# Side-chain choices in a minibinder against a PilZ domain-containing protein

The target was a PilZ domain-containing protein from a Planctomycetota bacterium, and the sequence used may represent only one domain of it. Its binding site combined a largely hydrophobic surface of strands with neighboring loops and a short helical segment, and was bordered by several arginines.

Target sequence: MPRNNPETGEPQMAQNQERRRHPRTSIQDLPITLDGDTPLRVRDLSQSGACFFSETPLRMMTHVRFSFDFPLPDGSNAHAEGEGVVVRCERISPALGHYEVALFFQDLYPGSDRAIRDYLEAVA

The starting design was a helical minibinder of 83 residues: SRRRRIREVALVLAARLRMGEIAEDEVEDTFDEFGLSPEERELVEEIVRRVRSRPEVRSFRELQEAVEEIFEELVRRRGLLLQ

Folding the sequences together gives this model.
């Protein structure tokens, strides 16, 4: 099944307004903390949300407080914190952590937008 | 209720699109997840399309408000009887 759009000299897509607001970046070795609980392992991160693994289900439309401590290349950490809303919870193999959860970031504490952006740029 | 269900599905899909969880061409694949009737799917698609045309609407609260506004307008204009 061929894709017949080769990516040579790609046109600067006049990006449709909804096509892709914030691309996801696959992440390794990043914990997310929800409501001050035991950290969970992030699968991927974007400026507006995260997907992570959980041993227990989270109900869709549930609001949670989240935080990150991002390791930066200079050895320091950048902190991000806010409120998010669960927008997907999918059962997966128990060996992978039982559930895959997507969290949409609703409200970010001051400086958190910059912390997320700086981290995503560093790992890109 | 059926009204709340339609609004919640539209809101969830709009949020998933906004955060890049799904692509535009994956929206129809998710309708079976929610068990929507063909009429409900059409409403959700239209709501999502209109929300997407508002790039200034970014937070979940703003998405929720937009979905509610559009849903009420569609119900009123189309004379839909929803419980």
């Amino acid at each position: 099944m061929p894709r017949n759009n080769p990516e040579t000299g790609e046109p600067q897509m006049a990006q449709n307004q909804e096509r892709r607001r914030h691309p996801r970046t696959s992440i390794q070795d990043l914990p997310i903390t929800l409501d001050g609980d035991t950290p969970l392992r992030v699968r991927d991160l974007s400026q507006s949300g995260a997907c992570f693994f959980s041993e227990t289900p989270l109900r869709m439309m549930t609001h949670v407080r989240f935080s990150f401590d991002f390791p930066l290349p200079d050895g320091s950490n950048a902190h991000a914190e806010g409120e998010g809303v669960v927008v997907r919870c999918e059962r997966i193999s128990p060996a992978l952590g039982h559930y895959e959860v997507a969290l949409f970031f609703q409200d970010l504490y001051p400086g958190s937008d910059r912390a997320i952006r700086d981290y995503l740029e560093a790992v890109a | 209720s059926r009204r709340r269900r339609i609004r919640e599905v539209a809101l969830v899909l709009a949020a998933r699109l906004r955060m890049g969880e799904i692509a535009e061409d994956e929206v129809e694949d998710t309708f079976d997840e929610f068990g929507l009737s063909p009429e409900e799917r059409e409403l959700v698609e239209e709501i999502v399309r209109r929300v997407r045309s508002r790039p200034e609407v970014r937070s979940f609260r703003e998405l929720q408000e937009a979905v509610e506004e559009i849903f009420e307008e569609l119900v009123r204009r189309r004379g839909l009887l929803l419980q």

All structures and binding effects described here were computed, not measured. Each variant carried one mutation in the binder and was compared with the parent sequence, meaning the best design up to that point.

## 1. A15->K

Binder A15, in the first helix, packed against target F104. From what the model said, replacing it with lysine likely diminished binding greatly, and the mutation was discarded. No reliable bound arrangement emerged. A long, charged side chain probably could not be accommodated where a methyl group had met the aromatic ring.

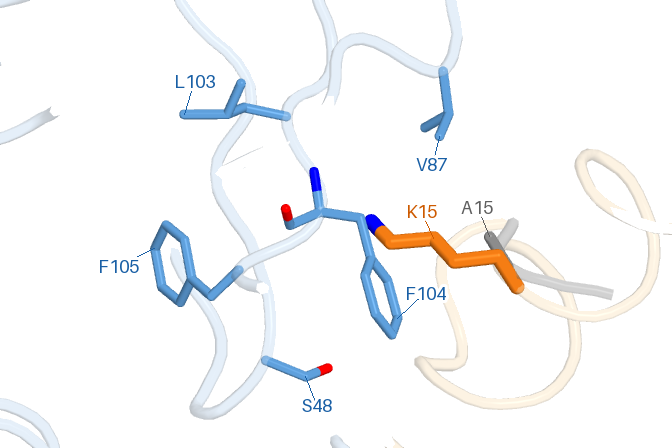
A15->K laid onto the parent's pose near target S48, V87, L103, F104 and F105, with the old side chain gray, the new one orange and target residues blue. The close-ups each come from a single predicted structure, whose polar contacts are dashed; the discussion ignores those that don't recur across predictions.

## 2. G20->Q

Binder G20, in the loop after the first helix, made a backbone hydrogen bond to target R24. Glutamine in this part of the binding region had a neutral influence on predicted binding and was not retained. Q20 packed on target P23 instead of making that bond, and binder R18 lost its packing on target R21. The gain and losses may have roughly balanced.

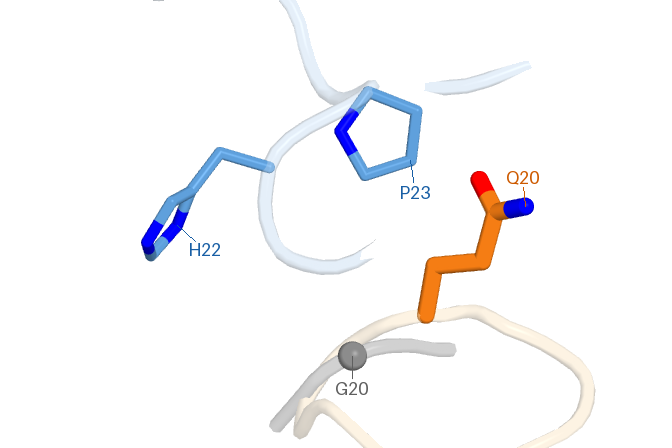
G20->Q beside target H22 and P23.

## 3. R18->Q

Binder R18, in the first helix, packed on target F104 and R21, which brought two positive charges close together. With R18->Q, modelled binding held steady, and the parent sequence stayed the same. Glutamine kept the F104 contact but shed both the repulsion and the packing at target R21, suggesting that the two had little net effect.

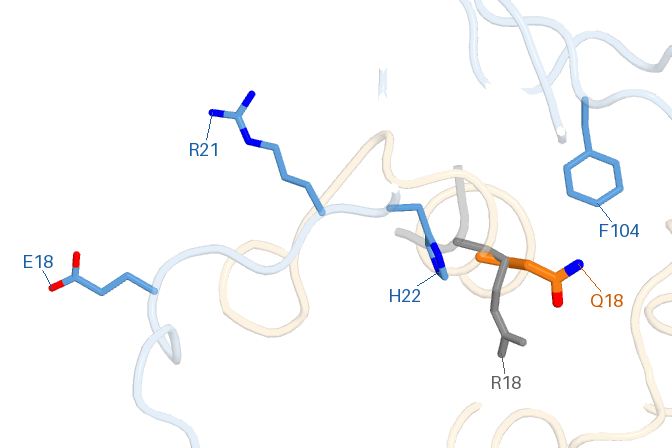
R18->Q with target E18, R21, H22 and F104.

## 4. R58->Q

Binder R58, a loop residue, also held its positive charge near target R21. According to the model, changing it to glutamine likely had no effect on binding, so arginine remained. Q58 only grazed target F104, while binder M19 gained a contact with target A102. The repulsion had probably been mild, as is common where flexible side chains are exposed to water.

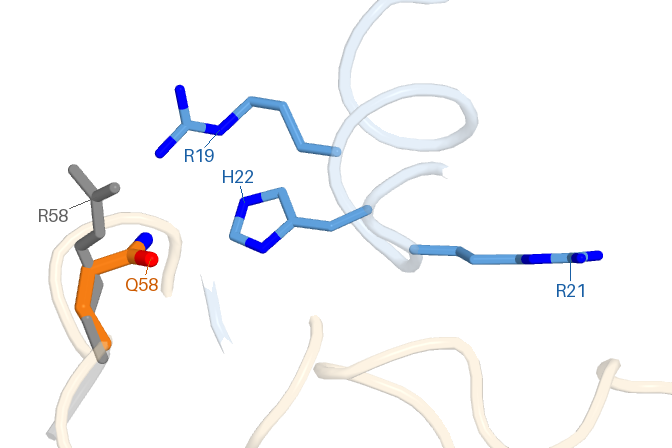
R58->Q near target R19, R21 and H22.

## 5. A15->D

Aspartate was next substituted for binder A15, the helical residue resting on target F104. This mutation was predicted to disfavor binding strongly and was rejected. The model could not place the variant on the target with confidence. Aspartate is short, but it still outgrows alanine, and stripping water from its carboxylate against a hydrophobic surface was probably costly.

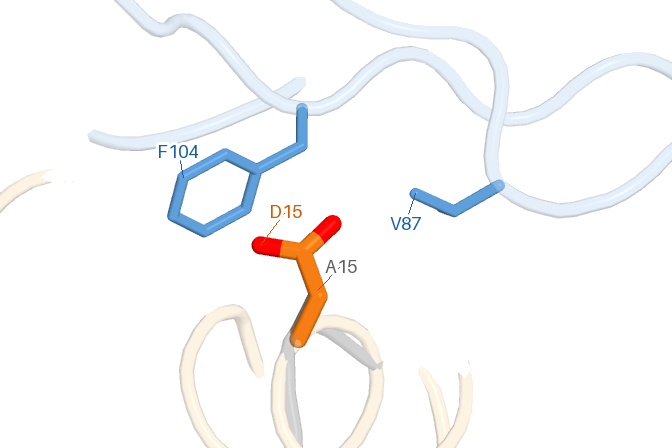
A15->D laid onto the parent's pose beside target V87 and F104.

## 6. R52->K

Binder R52, in the third helix, lightly brushed target Q17, E18 and R19. With lysine in its place, computed binding was essentially unchanged, and the mutation was not kept. K52 had no persistent target contact. Elsewhere, binder D25 gained a salt bridge to target R19, and binder R18 lost its packing on target F104. The original contacts at position 52 were apparently too marginal to matter.

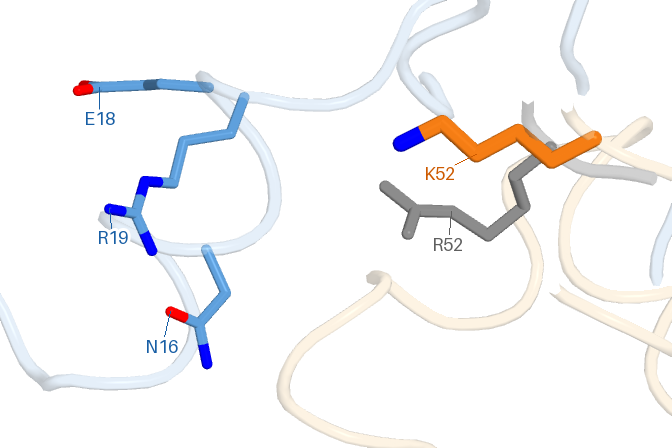
R52->K near target N16, E18 and R19.

## 7. M19->Y

Binder M19, at the end of the first helix, packed among target S48, G49, L103 and F104. The model indicated that tyrosine here likely caused a large loss of binding, and methionine was retained. No dependable complex was obtained. Methionine can bend to follow a surface, whereas the rigid ring and hydroxyl of tyrosine probably did not fit the same recess.

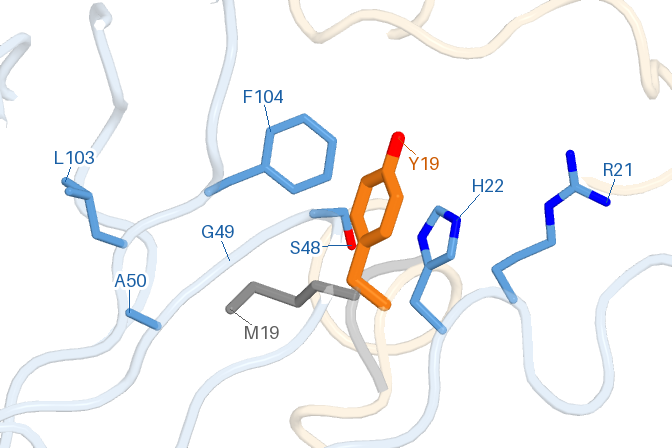
M19->Y laid onto the parent's pose among target R21, H22, S48, G49, A50, L103 and F104.

## 8. F60->H

Binder F60, in the fourth helix, lay against target M61, V85, F104 and Q106. Histidine at this position strongly disfavored binding in the prediction and was not carried forward. H60 kept the other contacts but no longer reached target M61, which binder V12 now touched. Binder R18 also drew away from target R21. The smaller, more polar ring probably covered this hydrophobic patch less well.

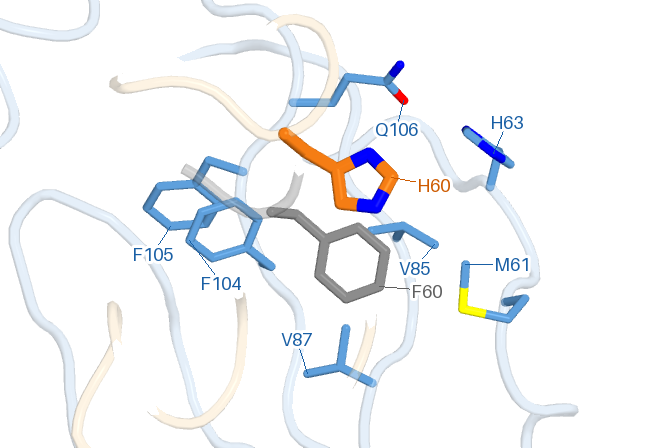
F60->H with target M61, H63, V85, V87, F104, F105 and Q106.

## 9. R16->K

Binder R16, in the first helix, hydrogen-bonded to the backbone of target V87 and packed on target V87 and R88. With R16->K, predicted binding weakened sharply, and the parent sequence stood. The variant had no well-defined position on the target. Because lysine preserved the positive charge, the important feature was probably arginine's reach or its flat, hydrogen-bonding guanidinium group.

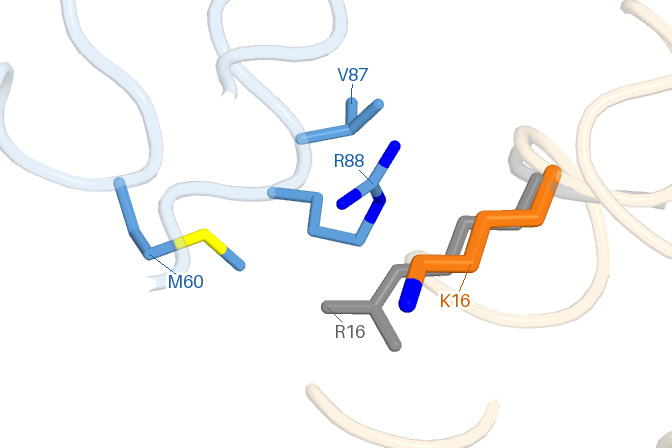
R16->K beside target M60, V87 and R88.

## 10. A15->P

This variant put proline in place of binder A15, opposite target F104. Judging by the model, the mutation likely diminished binding severely, and it was dropped. No trustworthy binding mode was found. Proline lacks a backbone amide hydrogen, so besides crowding the contact, it may have distorted the helix that also carried binder R16 and M19.

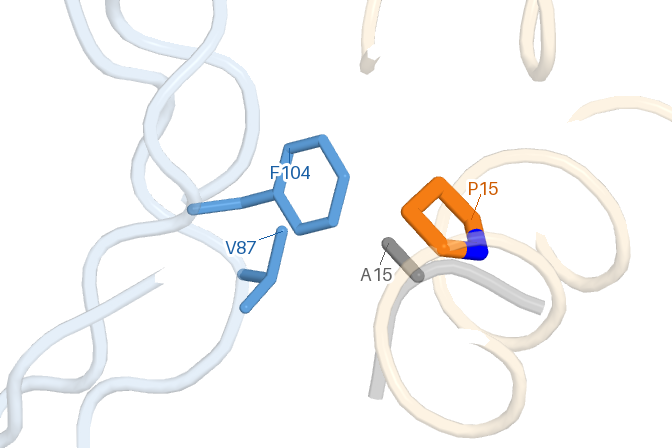
A15->P laid onto the parent's pose near target V87 and F104.

## 11. F60->W

Binder F60, which contacted target M61, V85, F104 and Q106, was changed to tryptophan. This mutation was predicted to favor binding strongly, and the variant became the parent sequence.

W60 preserved those contacts and extended to target V87, on which binder V12 now packed as well. Binder R18 moved away from target R21, while binder E21 came near the like charge of target D44. The larger indole ring probably buried the hydrophobic patch more completely. Separation of the two arginines was an unlikely explanation, since it had also occurred with histidine at position 60.

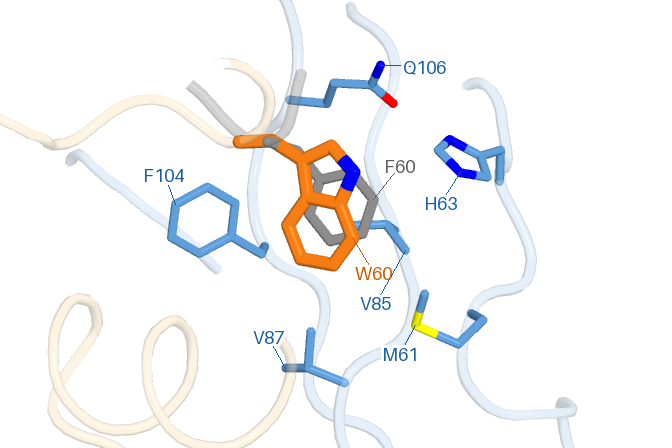
F60->W with target M61, H63, V85, V87, F104 and Q106.

## 12. E21->D

In the new parent sequence, binder loop residue E21 formed salt bridges with target R24 and R88, packed on target A102 and lay near the negative charge of target D44. With E21->D, modelled binding clearly improved, and the mutation joined W60 in the parent sequence.

D21 kept both salt bridges, packed on target R88 instead of A102, and was no longer close to D44. Shortening the side chain by one methylene group apparently preserved the attraction to the arginines while relieving the repulsion.

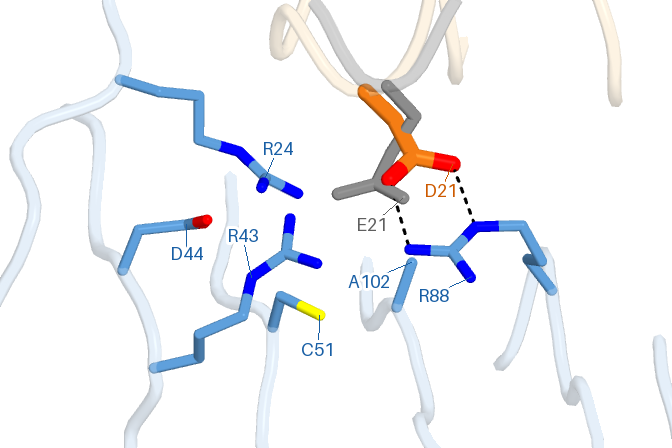
E21->D among target R24, R43, D44, C51, R88 and A102.

## 13. A15->W

Tryptophan was then placed at binder position 15, where alanine still packed on target F104. From what the model said, this likely reduced binding drastically, so alanine stayed. The complex could not be modelled with confidence. Although aromatic rings often pack well together, the helix probably lay too close to the target to admit an indole.

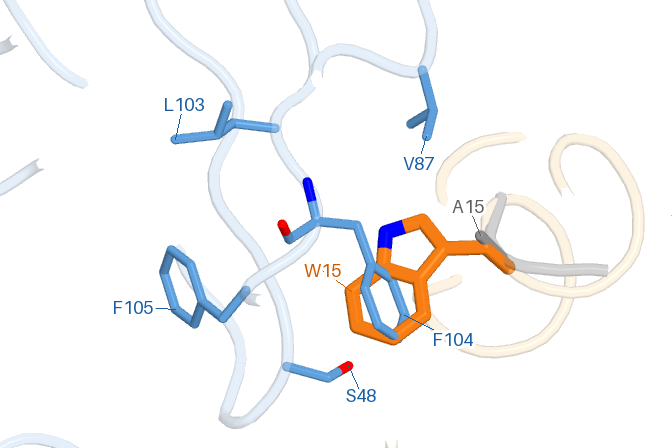
A15->W laid onto the parent's pose near target S48, V87, L103, F104 and F105.

## 14. R58->T

By this stage, binder loop residue R58 made only glancing contact with target F104. Threonine here had a neutral influence on computed binding and was not adopted. T58 touched F104 just as lightly. Together with the glutamine variant, this suggested that the position needed neither a long side chain nor a charge.

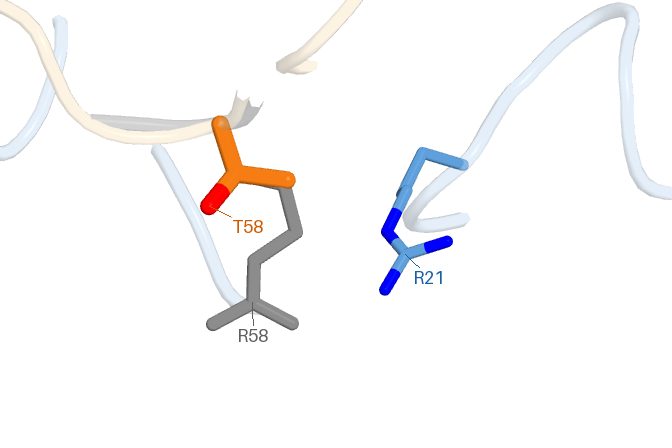
R58->T near target R21, with the old binder laid onto the new pose.

## 15. L63->M

Binder L63, in the fourth helix, packed on target F104. With L63->M, predicted binding held steady, and leucine was kept. Methionine maintained the F104 contact. Binder M19 gained packing on target A50, while binder V12 lost target V87 and binder F34 lost target M60. Two hydrophobic side chains of similar volume seemed to serve equally well here.

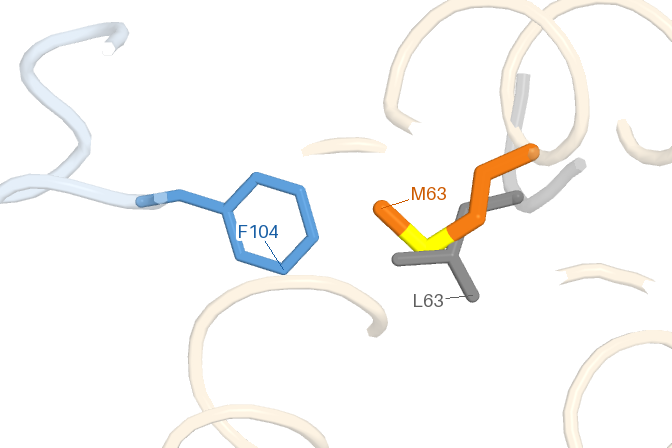
L63->M beside target F104.

## 16. A15->L

Leucine was substituted for binder A15, the first-helix residue facing target F104. By the model's account, the mutation likely weakened binding greatly, and it was set aside.

L15 packed on both target V87 and F104, and binder W60 gained a contact with target H63, but binder V12 lost its contact with V87. The contacts alone did not explain so large a decline. Considered with the other substitutions at position 15, the result suggested that even uncharged, helix-compatible bulk disturbed a close fit.

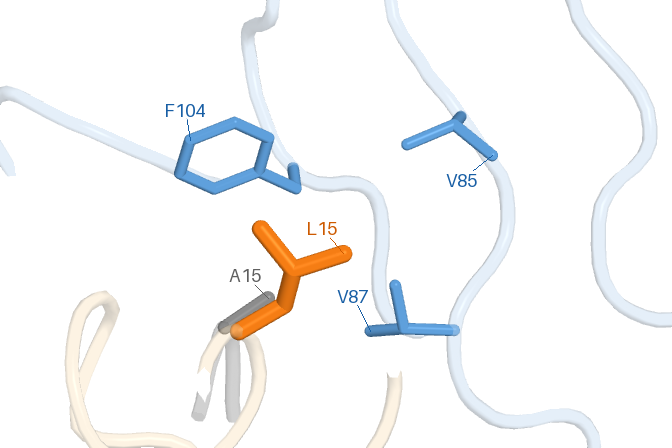
A15->L with target V85, V87 and F104.

## 17. E62->G

Binder E62, in the fourth helix, had no lasting contact with the target. Changing it to glycine was predicted neither to favor nor to disfavor binding, and the parent sequence was unchanged. G62 likewise stayed clear of the target. Binder D21 gained a backbone hydrogen bond to target R24, while binder V12 and F34 lost their packing on target V87 and M60, respectively. The position probably tolerated the change because it lay outside the interface.

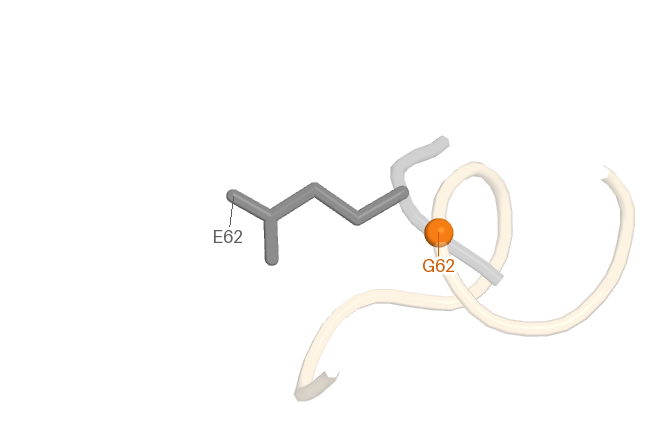
E62->G, with no target residue close enough to be drawn.

## 18. A23->E

Binder A23, in the loop before the second helix, packed on target R20. With glutamate there, modelled binding stayed about the same, and the mutation was not kept. E23 retained the packing and added a salt bridge to R20, and binder M19 gained a contact with target A50. An ion pair at the edge of an interface competes with water, which may explain the lack of benefit.

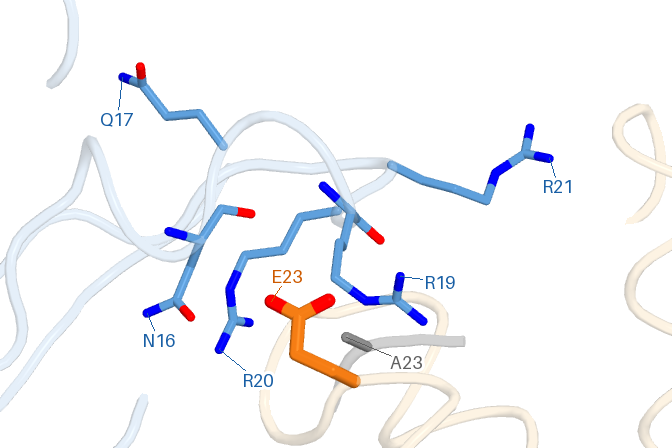
A23->E near target N16, Q17, R19, R20 and R21.

## 19. W60->V

Binder W60, spanning target M61, V85, V87, F104 and Q106, was replaced by valine. The model indicated that this likely diminished binding greatly, and tryptophan remained. V60 touched target V85, F104 and Q106 but reached neither M61 nor V87. As with histidine, a smaller side chain probably left part of the patch uncovered, so hydrophobic character alone appeared insufficient.

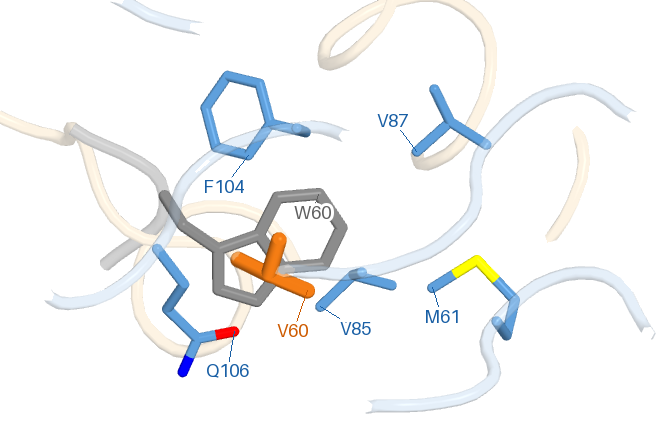
W60->V with target M61, V85, V87, F104 and Q106.

## The resulting design and what the target favored

The best design combined F60->W and E21->D. It had a confidently modelled interface and was predicted to bind far better than the starting design.

Final sequence: SRRRRIREVALVLAARLRMGDIAEDEVEDTFDEFGLSPEERELVEEIVRRVRSRPEVRSWRELQEAVEEIFEELVRRRGLLLQ

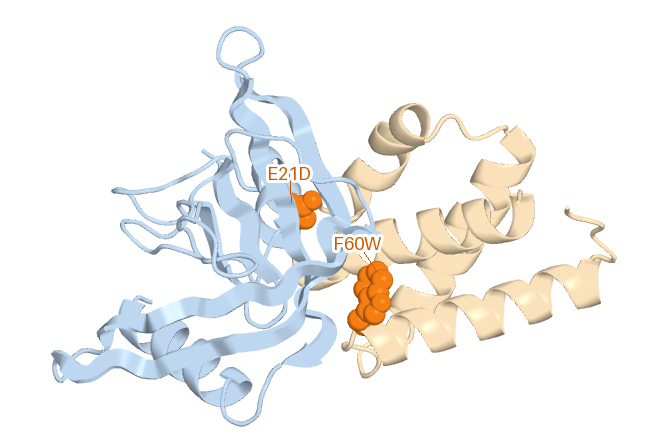
The whole final complex, with the target pale blue, the binder pale orange and side chains that differ from the start shown as orange spheres.

The predictions favored close hydrophobic packing around target F104, which was contacted by binder A15, R18, M19, W60 and L63. Position 60 called for a large aromatic side chain that also covered target M61, V85 and V87, with tryptophan ahead of phenylalanine. Position 15 called for a very small one, as alanine surpassed every replacement tried. Flexible methionine suited position 19, where it packed on target S48, G49, A102, L103 and F104 and made backbone hydrogen bonds to target R24 and S46. Position 63 accepted either leucine or methionine.

Among polar contacts, the predictions favored arginine at binder position 16, bonded to the backbone of target V87, and a short acidic side chain at position 21, bridging target R24 and R88 while avoiding D44. The changes tried at binder positions 18, 20, 23, 52, 58 and 62 made little computed difference, even when they added a salt bridge or removed a repulsion. The changes to avoid, according to the predictions, were added bulk, charge or proline at position 15, lysine at position 16, tyrosine at position 19, and a smaller side chain at position 60.